Biochemist: The site on the molecular chaperone Tir combines an exposed, largely hydrophobic strand with polar loops and an aspartate. How does a nanobody cover the greasy side chains while satisfying the polar groups?

The target sequence is MITDAVQQFCQQYGLSGVSMEEGASLNLIIDSIGTLQLDHKAPHFLIGLSKKVENPYLLNARKILARAHFKEPRIKPLHAQLHDDILGFYFIFEEQEIDPSVLSNALDSLTELMSQVFESL

The starting nanobody, numbered sequentially, is QVQLVESGGGLVQAGGSLRLSCAASGRSPSHNLVGWFRQAPGKERDIVAAISWTDGSTYYADSVKGRFTISRDNAKNTVYLQMNSLKPEDTAVYYCNAGKIFLLRGDYDASWGQGTQVTVSS

Folding the sequences together gives this model.
Amino acid sequence: MITDAVQQFCQQYGLSGVSMEEGASLNLIIDSIGTLQLDHKAPHFLIGLSKKVENPYLLNARKILARAHFKEPRIKPLHAQLHDDILGFYFIFEEQEIDPSVLSNALDSLTELMSQVFESL
Amino acid sequence: QVQLVESGGGLVQAGGSLRLSCAASGRSPSHNLVGWFRQAPGKERDIVAAISWTDGSTYYADSVKGRFTISRDNAKNTVYLQMNSLKPEDTAVYYCNAGKIFLLRGDYDASWGQGTQVTVSS
Repeated sequence: MITDAVQQFCQQYGLSGVSMEEGASLNLIIDSIGTLQLDHKAPHFLIGLSKKVENPYLLNARKILARAHFKEPRIKPLHAQLHDDILGFYFIFEEQEIDPSVLSNALDSLTELMSQVFESL
Repeated sequence: QVQLVESGGGLVQAGGSLRLSCAASGRSPSHNLVGWFRQAPGKERDIVAAISWTDGSTYYADSVKGRFTISRDNAKNTVYLQMNSLKPEDTAVYYCNAGKIFLLRGDYDASWGQGTQVTVSS
């Protein structure tokens, strides 16, 4: 179940008793101050990571989008978004696919990609 | 493992200022974020601001941006919340906590201290 998977994922990080109902969103702060978004809108589940970019003119949007689209094409499409000065990367899952390890692996992938982008700036 | 003690609350008139302190017993890689949270009567505990020991980056809730400033003193293992232009809606018990990840909204089970009461009168 989505509720149990999210609760177990959060408990892995010391957040016990977290409850997420259908239609809810969770927004979290992670180290190096990025925002992790979990959004359950049946039949889909979104997990995304966003972070403020101090100088968005340094971003090569085409190169970033190509990197996002080709990194994991077999597993799930990875979406990229830049709105004002906020860079975000997102996976969209079918809700049946969600378990704690899927969420953890998604966060690891999003964190790695975000780190690679910020190192190239 | 890391113990945190809140202090500095009190009664203040609207428009006034208070400075809260969060004294930590130490630091740990698994507790590299320090956050201030608040809970008003009948409401959930929500994040107010956070700071990273890693790079000093900060987060502020929209309701406090421009009025509150979070800062750190590495030598004292202490995090401060400077609260200016206080409003009656800032009245709450304020808690600090450390972790690797925090919820922006909503309550969760954790090792919460006693907190420090801030009361802002009209």

Structural biologist: All structures and binding changes here are computational predictions, not observations. Each variant is built on and compared with the baseline, the best design so far.

Biochemist: What do L33F in CDR1 and L104R in CDR3 do?

Structural biologist: Computed binding drops sharply. Binder Leu33 lies against target Ile29, Ile30 and Asp31, and Leu104 against Asn27, Leu28 and Ile29. The variant has no reliable placement; extra bulk or charge on this greasy strand could be responsible.

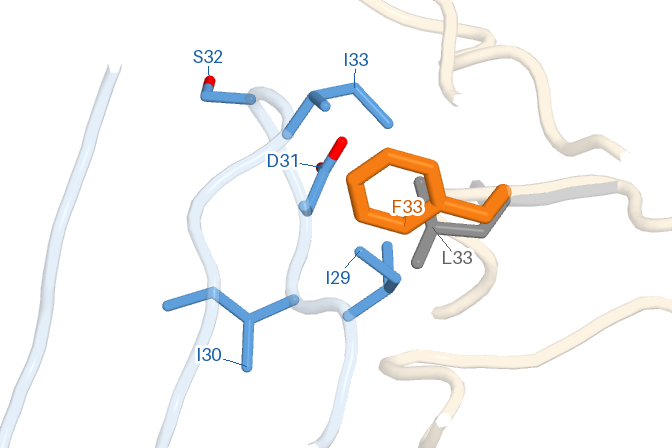
L33F overlaid on the baseline pose near target Ile29 to Ile33, with the old side chain gray, the new orange and target residues blue. These views use one predicted model apiece and draw its polar contacts as dashes; the discussion ignores those that don't recur across predictions.

Biochemist: And L103E with D109N, both in CDR3?

Structural biologist: That ranks far worse, with an uncertain pose. In the baseline, Leu103 touches target Leu28, and Asp109 pairs backbones with target Ser16. A carboxylate probably suits Leu28 poorly, though neither substitution is isolated.

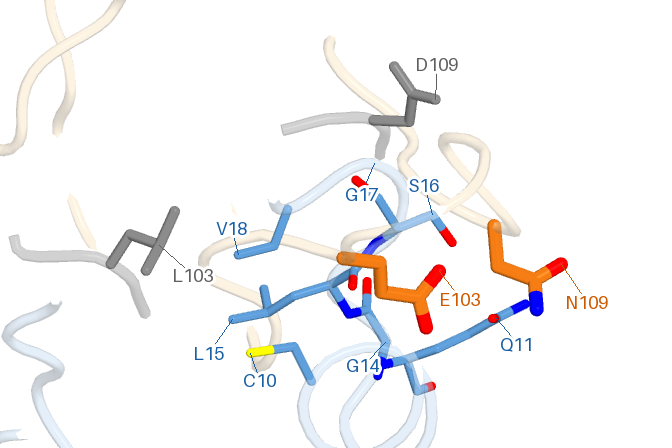
L103E and D109N overlaid on the baseline pose near target Leu15 to Val18.

Biochemist: What about S52Y in CDR2?

Structural biologist: It underperforms in silico. Binder Ser52 hydrogen-bonds to target Asp31. The model cannot place the variant confidently, but a bulky ring may not fit where the small hydroxyl does.

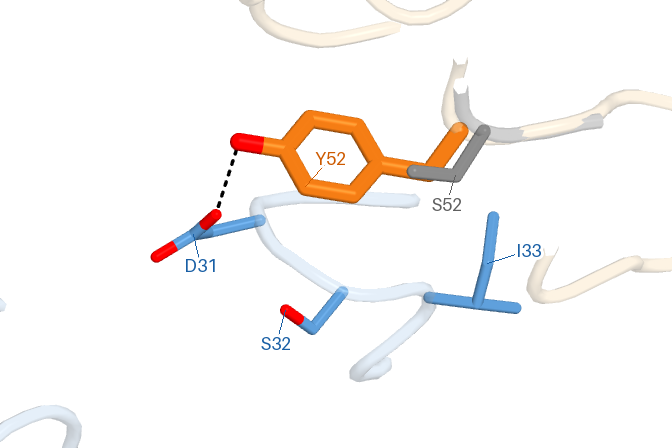
S52Y beside target Asp31, Ser32 and Ile33.

Biochemist: K100L and L104E, in CDR3?

Structural biologist: Computed binding goes far down, and no dependable pose emerges. Binder Lys100 rests against target Tyr13 in the baseline. Removing its positive charge while putting a carboxylate by target Leu28 and Ile29 could be costly on either count.

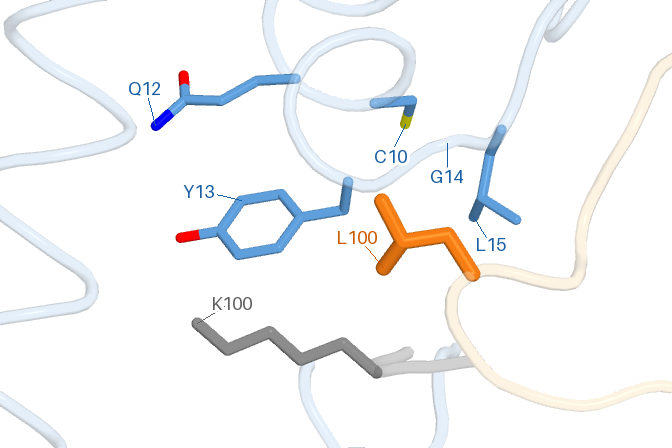
K100L overlaid on the baseline pose near target Tyr13 and Leu15.

Biochemist: Further along CDR3, Y108L with D109E?

Structural biologist: The pair ranks worse. Leu108 still touches target Leu15, as the tyrosine does. Glu109 contacts target Ser16 and Gly17 but loses the backbone hydrogen bond to Ser16. Losing that bond or the ring may matter.

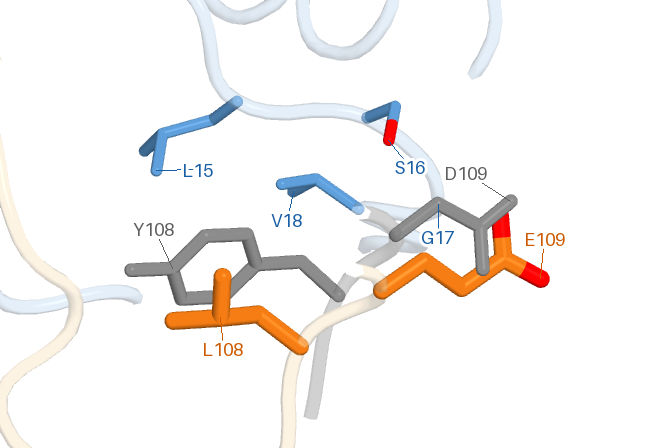
D109E and Y108L beside target Leu15 to Val18.

Biochemist: Suppose Y108L comes with Y59E in CDR2.

Structural biologist: This variant underperforms in silico, and its placement is unclear. Binder Tyr59 covers target Ile29 and Ile33, which glutamate seems ill suited to do, but Y108L may contribute too.

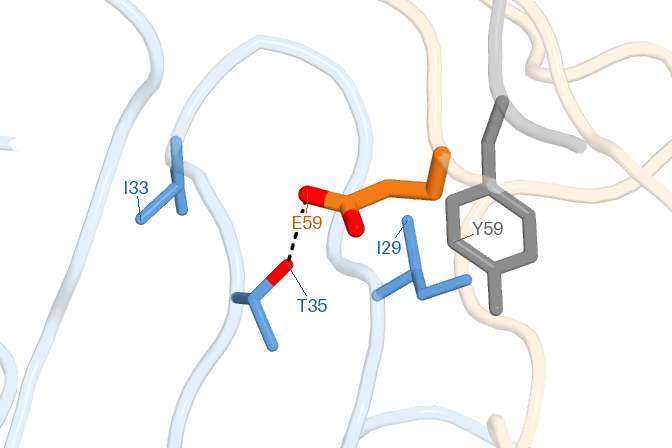
Y59E near target Ile29, Ile33 and Thr35.

Biochemist: How does S52H fare?

Structural biologist: Computed binding goes down. His52 touches target Ile33 in place of hydrogen-bonding to Asp31, and binder Leu33, Tyr59 and Lys100 each lose a contact. I infer that the larger side chain unsettles the fit.

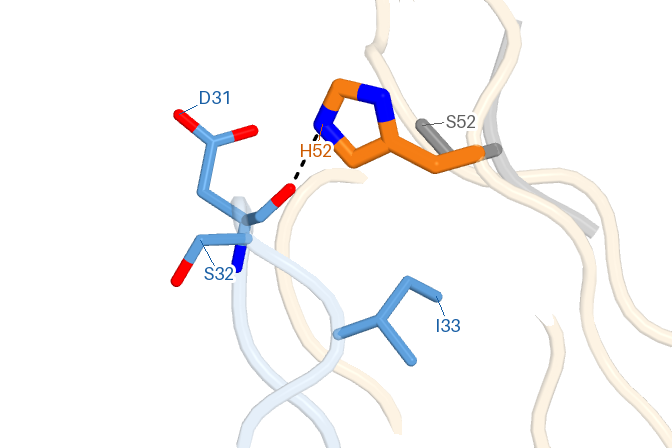
S52H beside target Asp31, Ser32 and Ile33.

Biochemist: N32D in CDR1, together with S52D?

Structural biologist: They rank far worse, without a trustworthy pose. Binder Asn32 and Ser52 both hydrogen-bond to target Asp31, so replacing these donors with carboxylates probably turns attraction into repulsion.

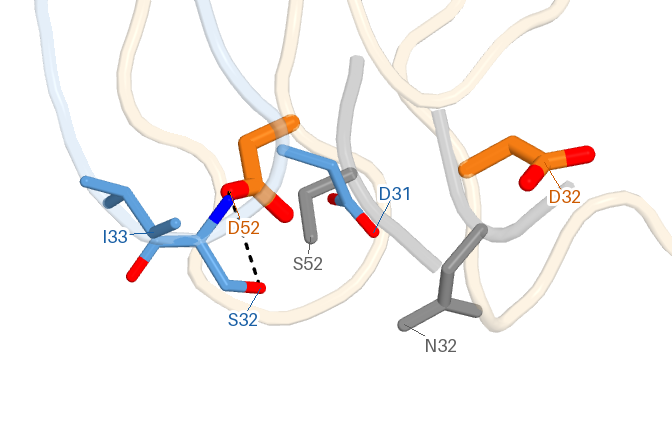
S52D and N32D near target Asp31, Ser32 and Ile33.

Biochemist: What happens with Y59W?

Structural biologist: It outperforms in silico and becomes the baseline. Trp59 keeps the contact with target Ile29 but gives up Ile33. The broader ring may cover Ile29 better, yet the contacts don't explain the gain: binder Leu33, Ser57 and Lys100 each lose one, and binder Asp55 approaches the like-charged target Asp31.

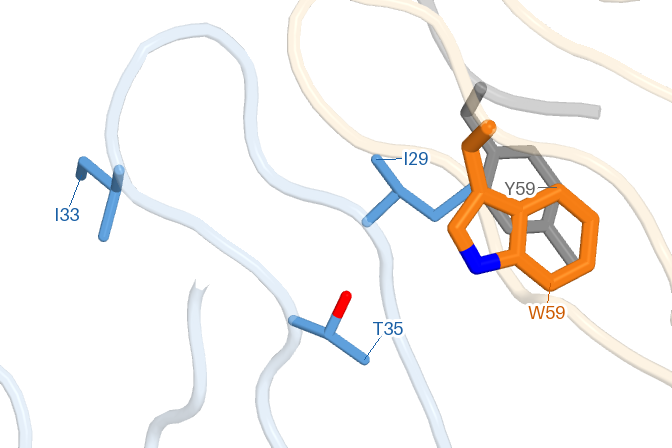
Y59W beside target Ile29, Ile33 and Thr35.

Biochemist: With Trp59 in place, what about D109G?

Structural biologist: It ranks worse. Gly109 keeps no lasting hold on target Ser16, and binder Thr54 loses its hydrogen bond to Asp31. Glycine has the backbone atoms needed for pairing, so its flexibility may be what loosens the loop.

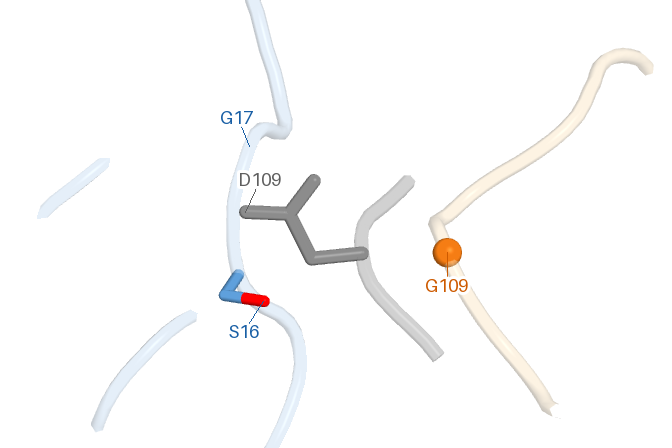
D109G beside target Ser16 and Gly17.

Biochemist: K100L with F102M, in CDR3?

Structural biologist: Computed binding falls steeply. In this baseline, Lys100 and Phe102 pair backbones with target Asp31 and Ile29, respectively. The variant's pose is too uncertain to show whether those bonds survive. Both variants carrying K100L rank far worse, but neither isolates it.

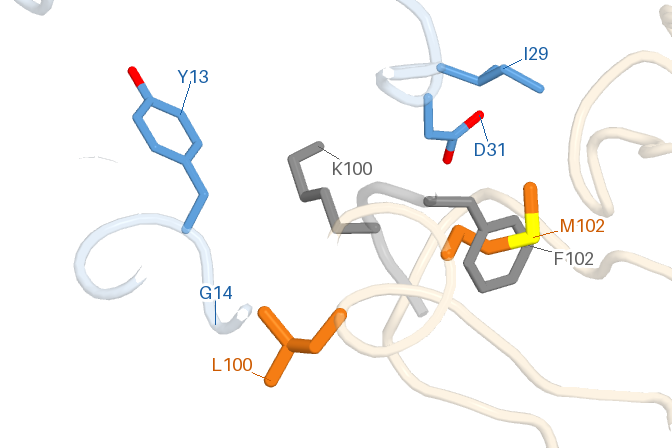
K100L and F102M overlaid on the baseline pose near target Tyr13, Ile29 and Asp31.

Biochemist: And L33Q with Y108F?

Structural biologist: The combination underperforms in silico. Binder Gln33 trades leucine's nonpolar contact with target Ile29 for a hydrogen bond to its backbone, while Phe108 stays against Leu15. The new bond may not repay the lost hydrophobic cover, or the tyrosine hydroxyl may matter.

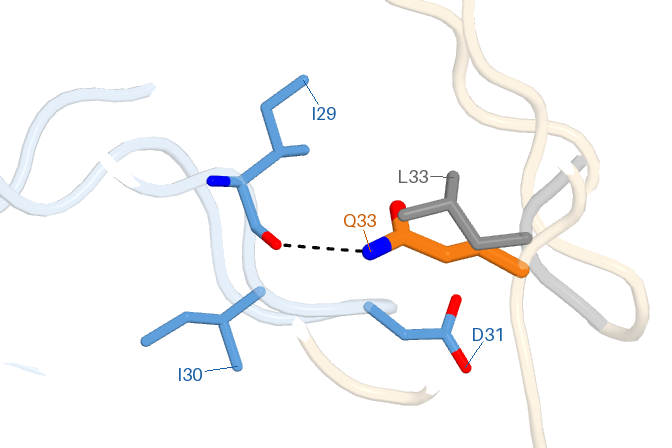
L33Q beside target Ile29, Ile30 and Asp31.

Biochemist: What of W59M plus D109S?

Structural biologist: Computed binding is essentially unchanged, so the baseline stays. Met59 still touches target Ile29, and Ser109 preserves the backbone bond to Ser16. Apparently neither the ring nor the carboxylate is indispensable, although opposing effects could cancel.

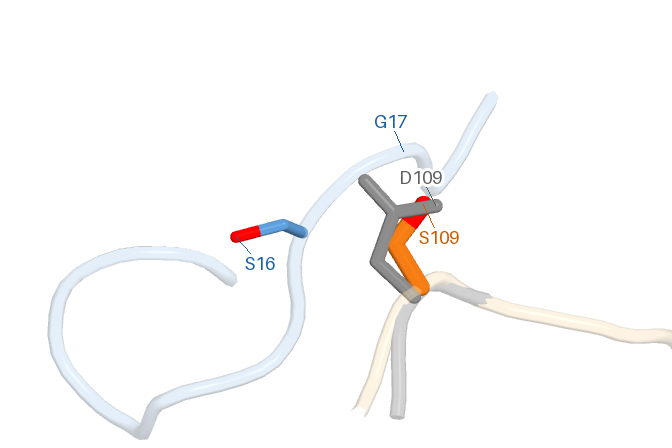
D109S beside target Ser16 and Gly17.

Biochemist: K100R on its own?

Structural biologist: It ranks about level, and Lys100 is kept. Arginine retains the positive charge and the backbone bond to target Asp31. It also touches target Tyr13, with no evident benefit.

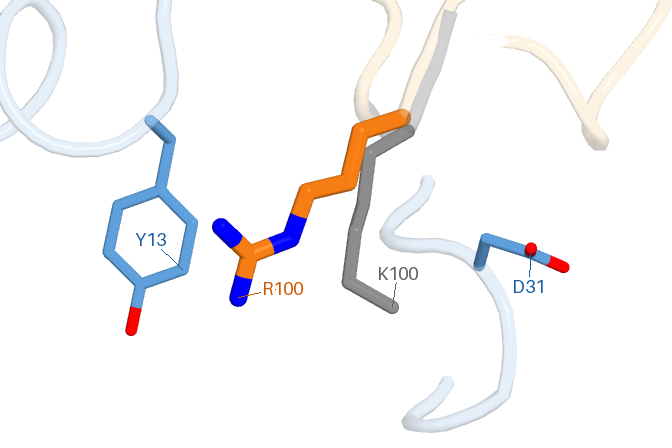
K100R beside target Tyr13 and Asp31.

Biochemist: How about F102L with L104V?

Structural biologist: Computed binding goes up, and both substitutions enter the baseline. The backbone bonds to target Ile29 and Asn27 persist. Val104 lets go of Leu28, while binder framework Ile47 now reaches Ile29 and Asn32 gains further contact with Asp31. Smaller hydrophobic side chains may let the nanobody settle closer, though the credit cannot be divided.

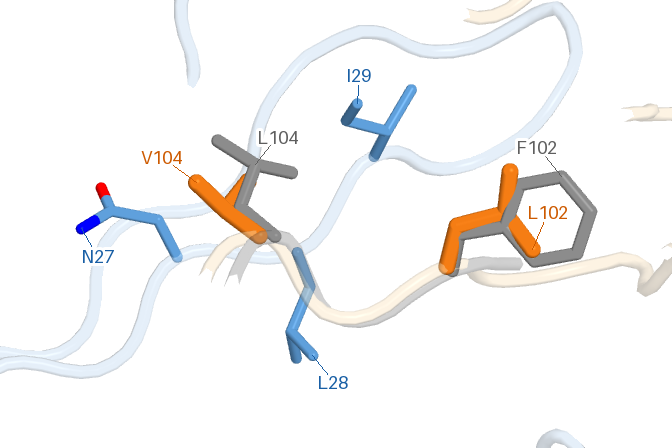
L104V and F102L beside target Asn27, Leu28 and Ile29.

Biochemist: From there, N32K with K100I?

Structural biologist: That ranks worse. Binder Lys32 only grazes target Asp31, losing asparagine's hydrogen bond, whereas Ile100 keeps its backbone bond. An opposite charge seems no substitute for a well-placed donor, though losing Lys100 could also count.

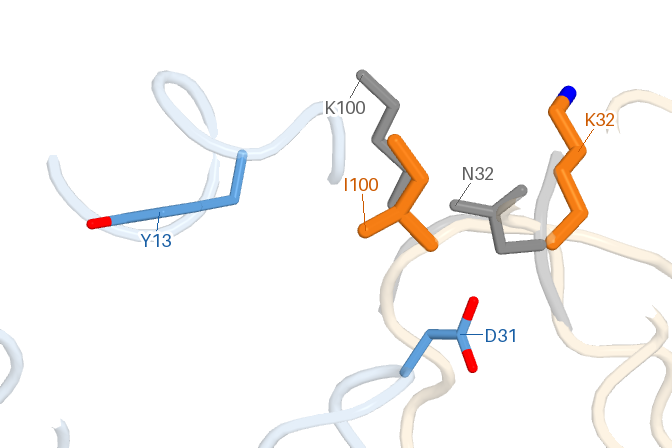
K100I and N32K near target Tyr13 and Asp31.

Biochemist: And Y108L alone?

Structural biologist: It underperforms in silico by a wide margin. Both side chains touch target Leu15, so the contacts don't explain it. Tyrosine may cover that surface more fully or support the shape of CDR3. This substitution could also have contributed to both earlier losses that include it.

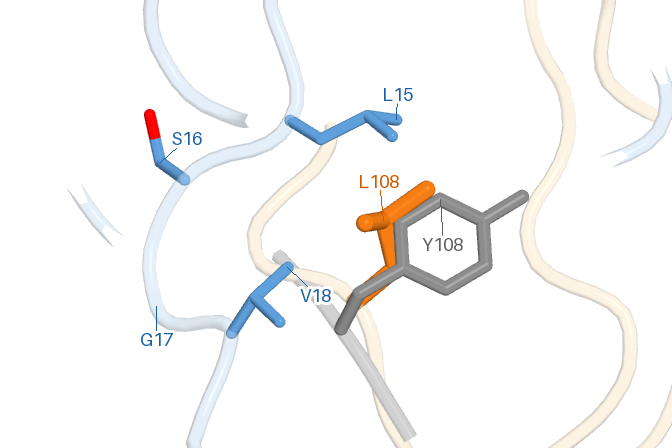
Y108L beside target Leu15 to Val18.

Biochemist: What do N32Q and S52E do?

Structural biologist: Computed binding goes down heavily, and the pose shifts. Binder Gln32 no longer holds target Asp31. Glu52 hydrogen-bonds to the backbone of target Ser32 but brings its negative charge near Asp31, with which binder Leu33 and Lys100 also lose contact. Repulsion and added length plausibly disrupt this cluster.

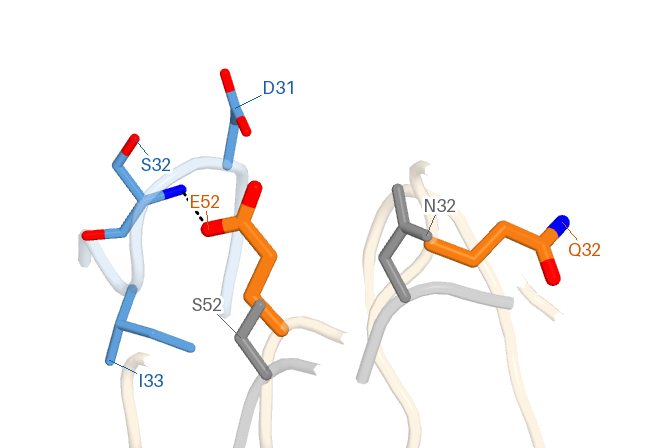
S52E and N32Q beside target Asp31, Ser32 and Ile33.

Biochemist: Which design is best overall?

Structural biologist: The one carrying Y59W, F102L and L104V. It ranks far better than the start, with moderate confidence in the predicted interface.

Its sequence is QVQLVESGGGLVQAGGSLRLSCAASGRSPSHNLVGWFRQAPGKERDIVAAISWTDGSTWYADSVKGRFTISRDNAKNTVYLQMNSLKPEDTAVYYCNAGKILLVRGDYDASWGQGTQVTVSS

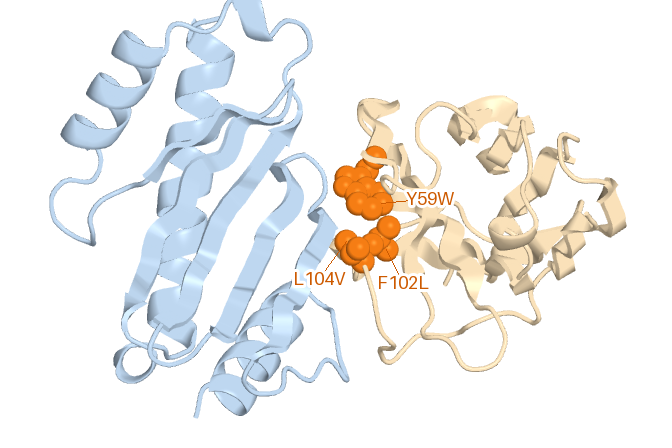
The final complex, with the target pale blue, the binder pale orange and the side chains changed from the start as orange spheres.

Biochemist: So what does this target want from a binder?

Structural biologist: The predictions favor a CDR3 that pairs backbones with the target, through binder positions 100, 102 and 104 to Asp31, Ile29 and Asn27. Lysine or arginine serves at 100, and leucine with valine at 102 and 104. Binder Ile101, never varied, and Leu103 cover the hydrophobic patch around target Leu28, while Leu33, Ile47 and Trp59 surround target Ile29.

Around target Asp31, they favor short, neutral donors, namely binder Asn32 and Ser52. At the target's Leu15 and Ser16 loop, they favor tyrosine at 108 and a residue at 109 that keeps the backbone bond, such as aspartate or serine.

They disfavor rings at 52, leucine at 108 and glycine at 109. On the evidence of paired substitutions, they also argue against new carboxylates near target Asp31 and charges against the hydrophobic strand.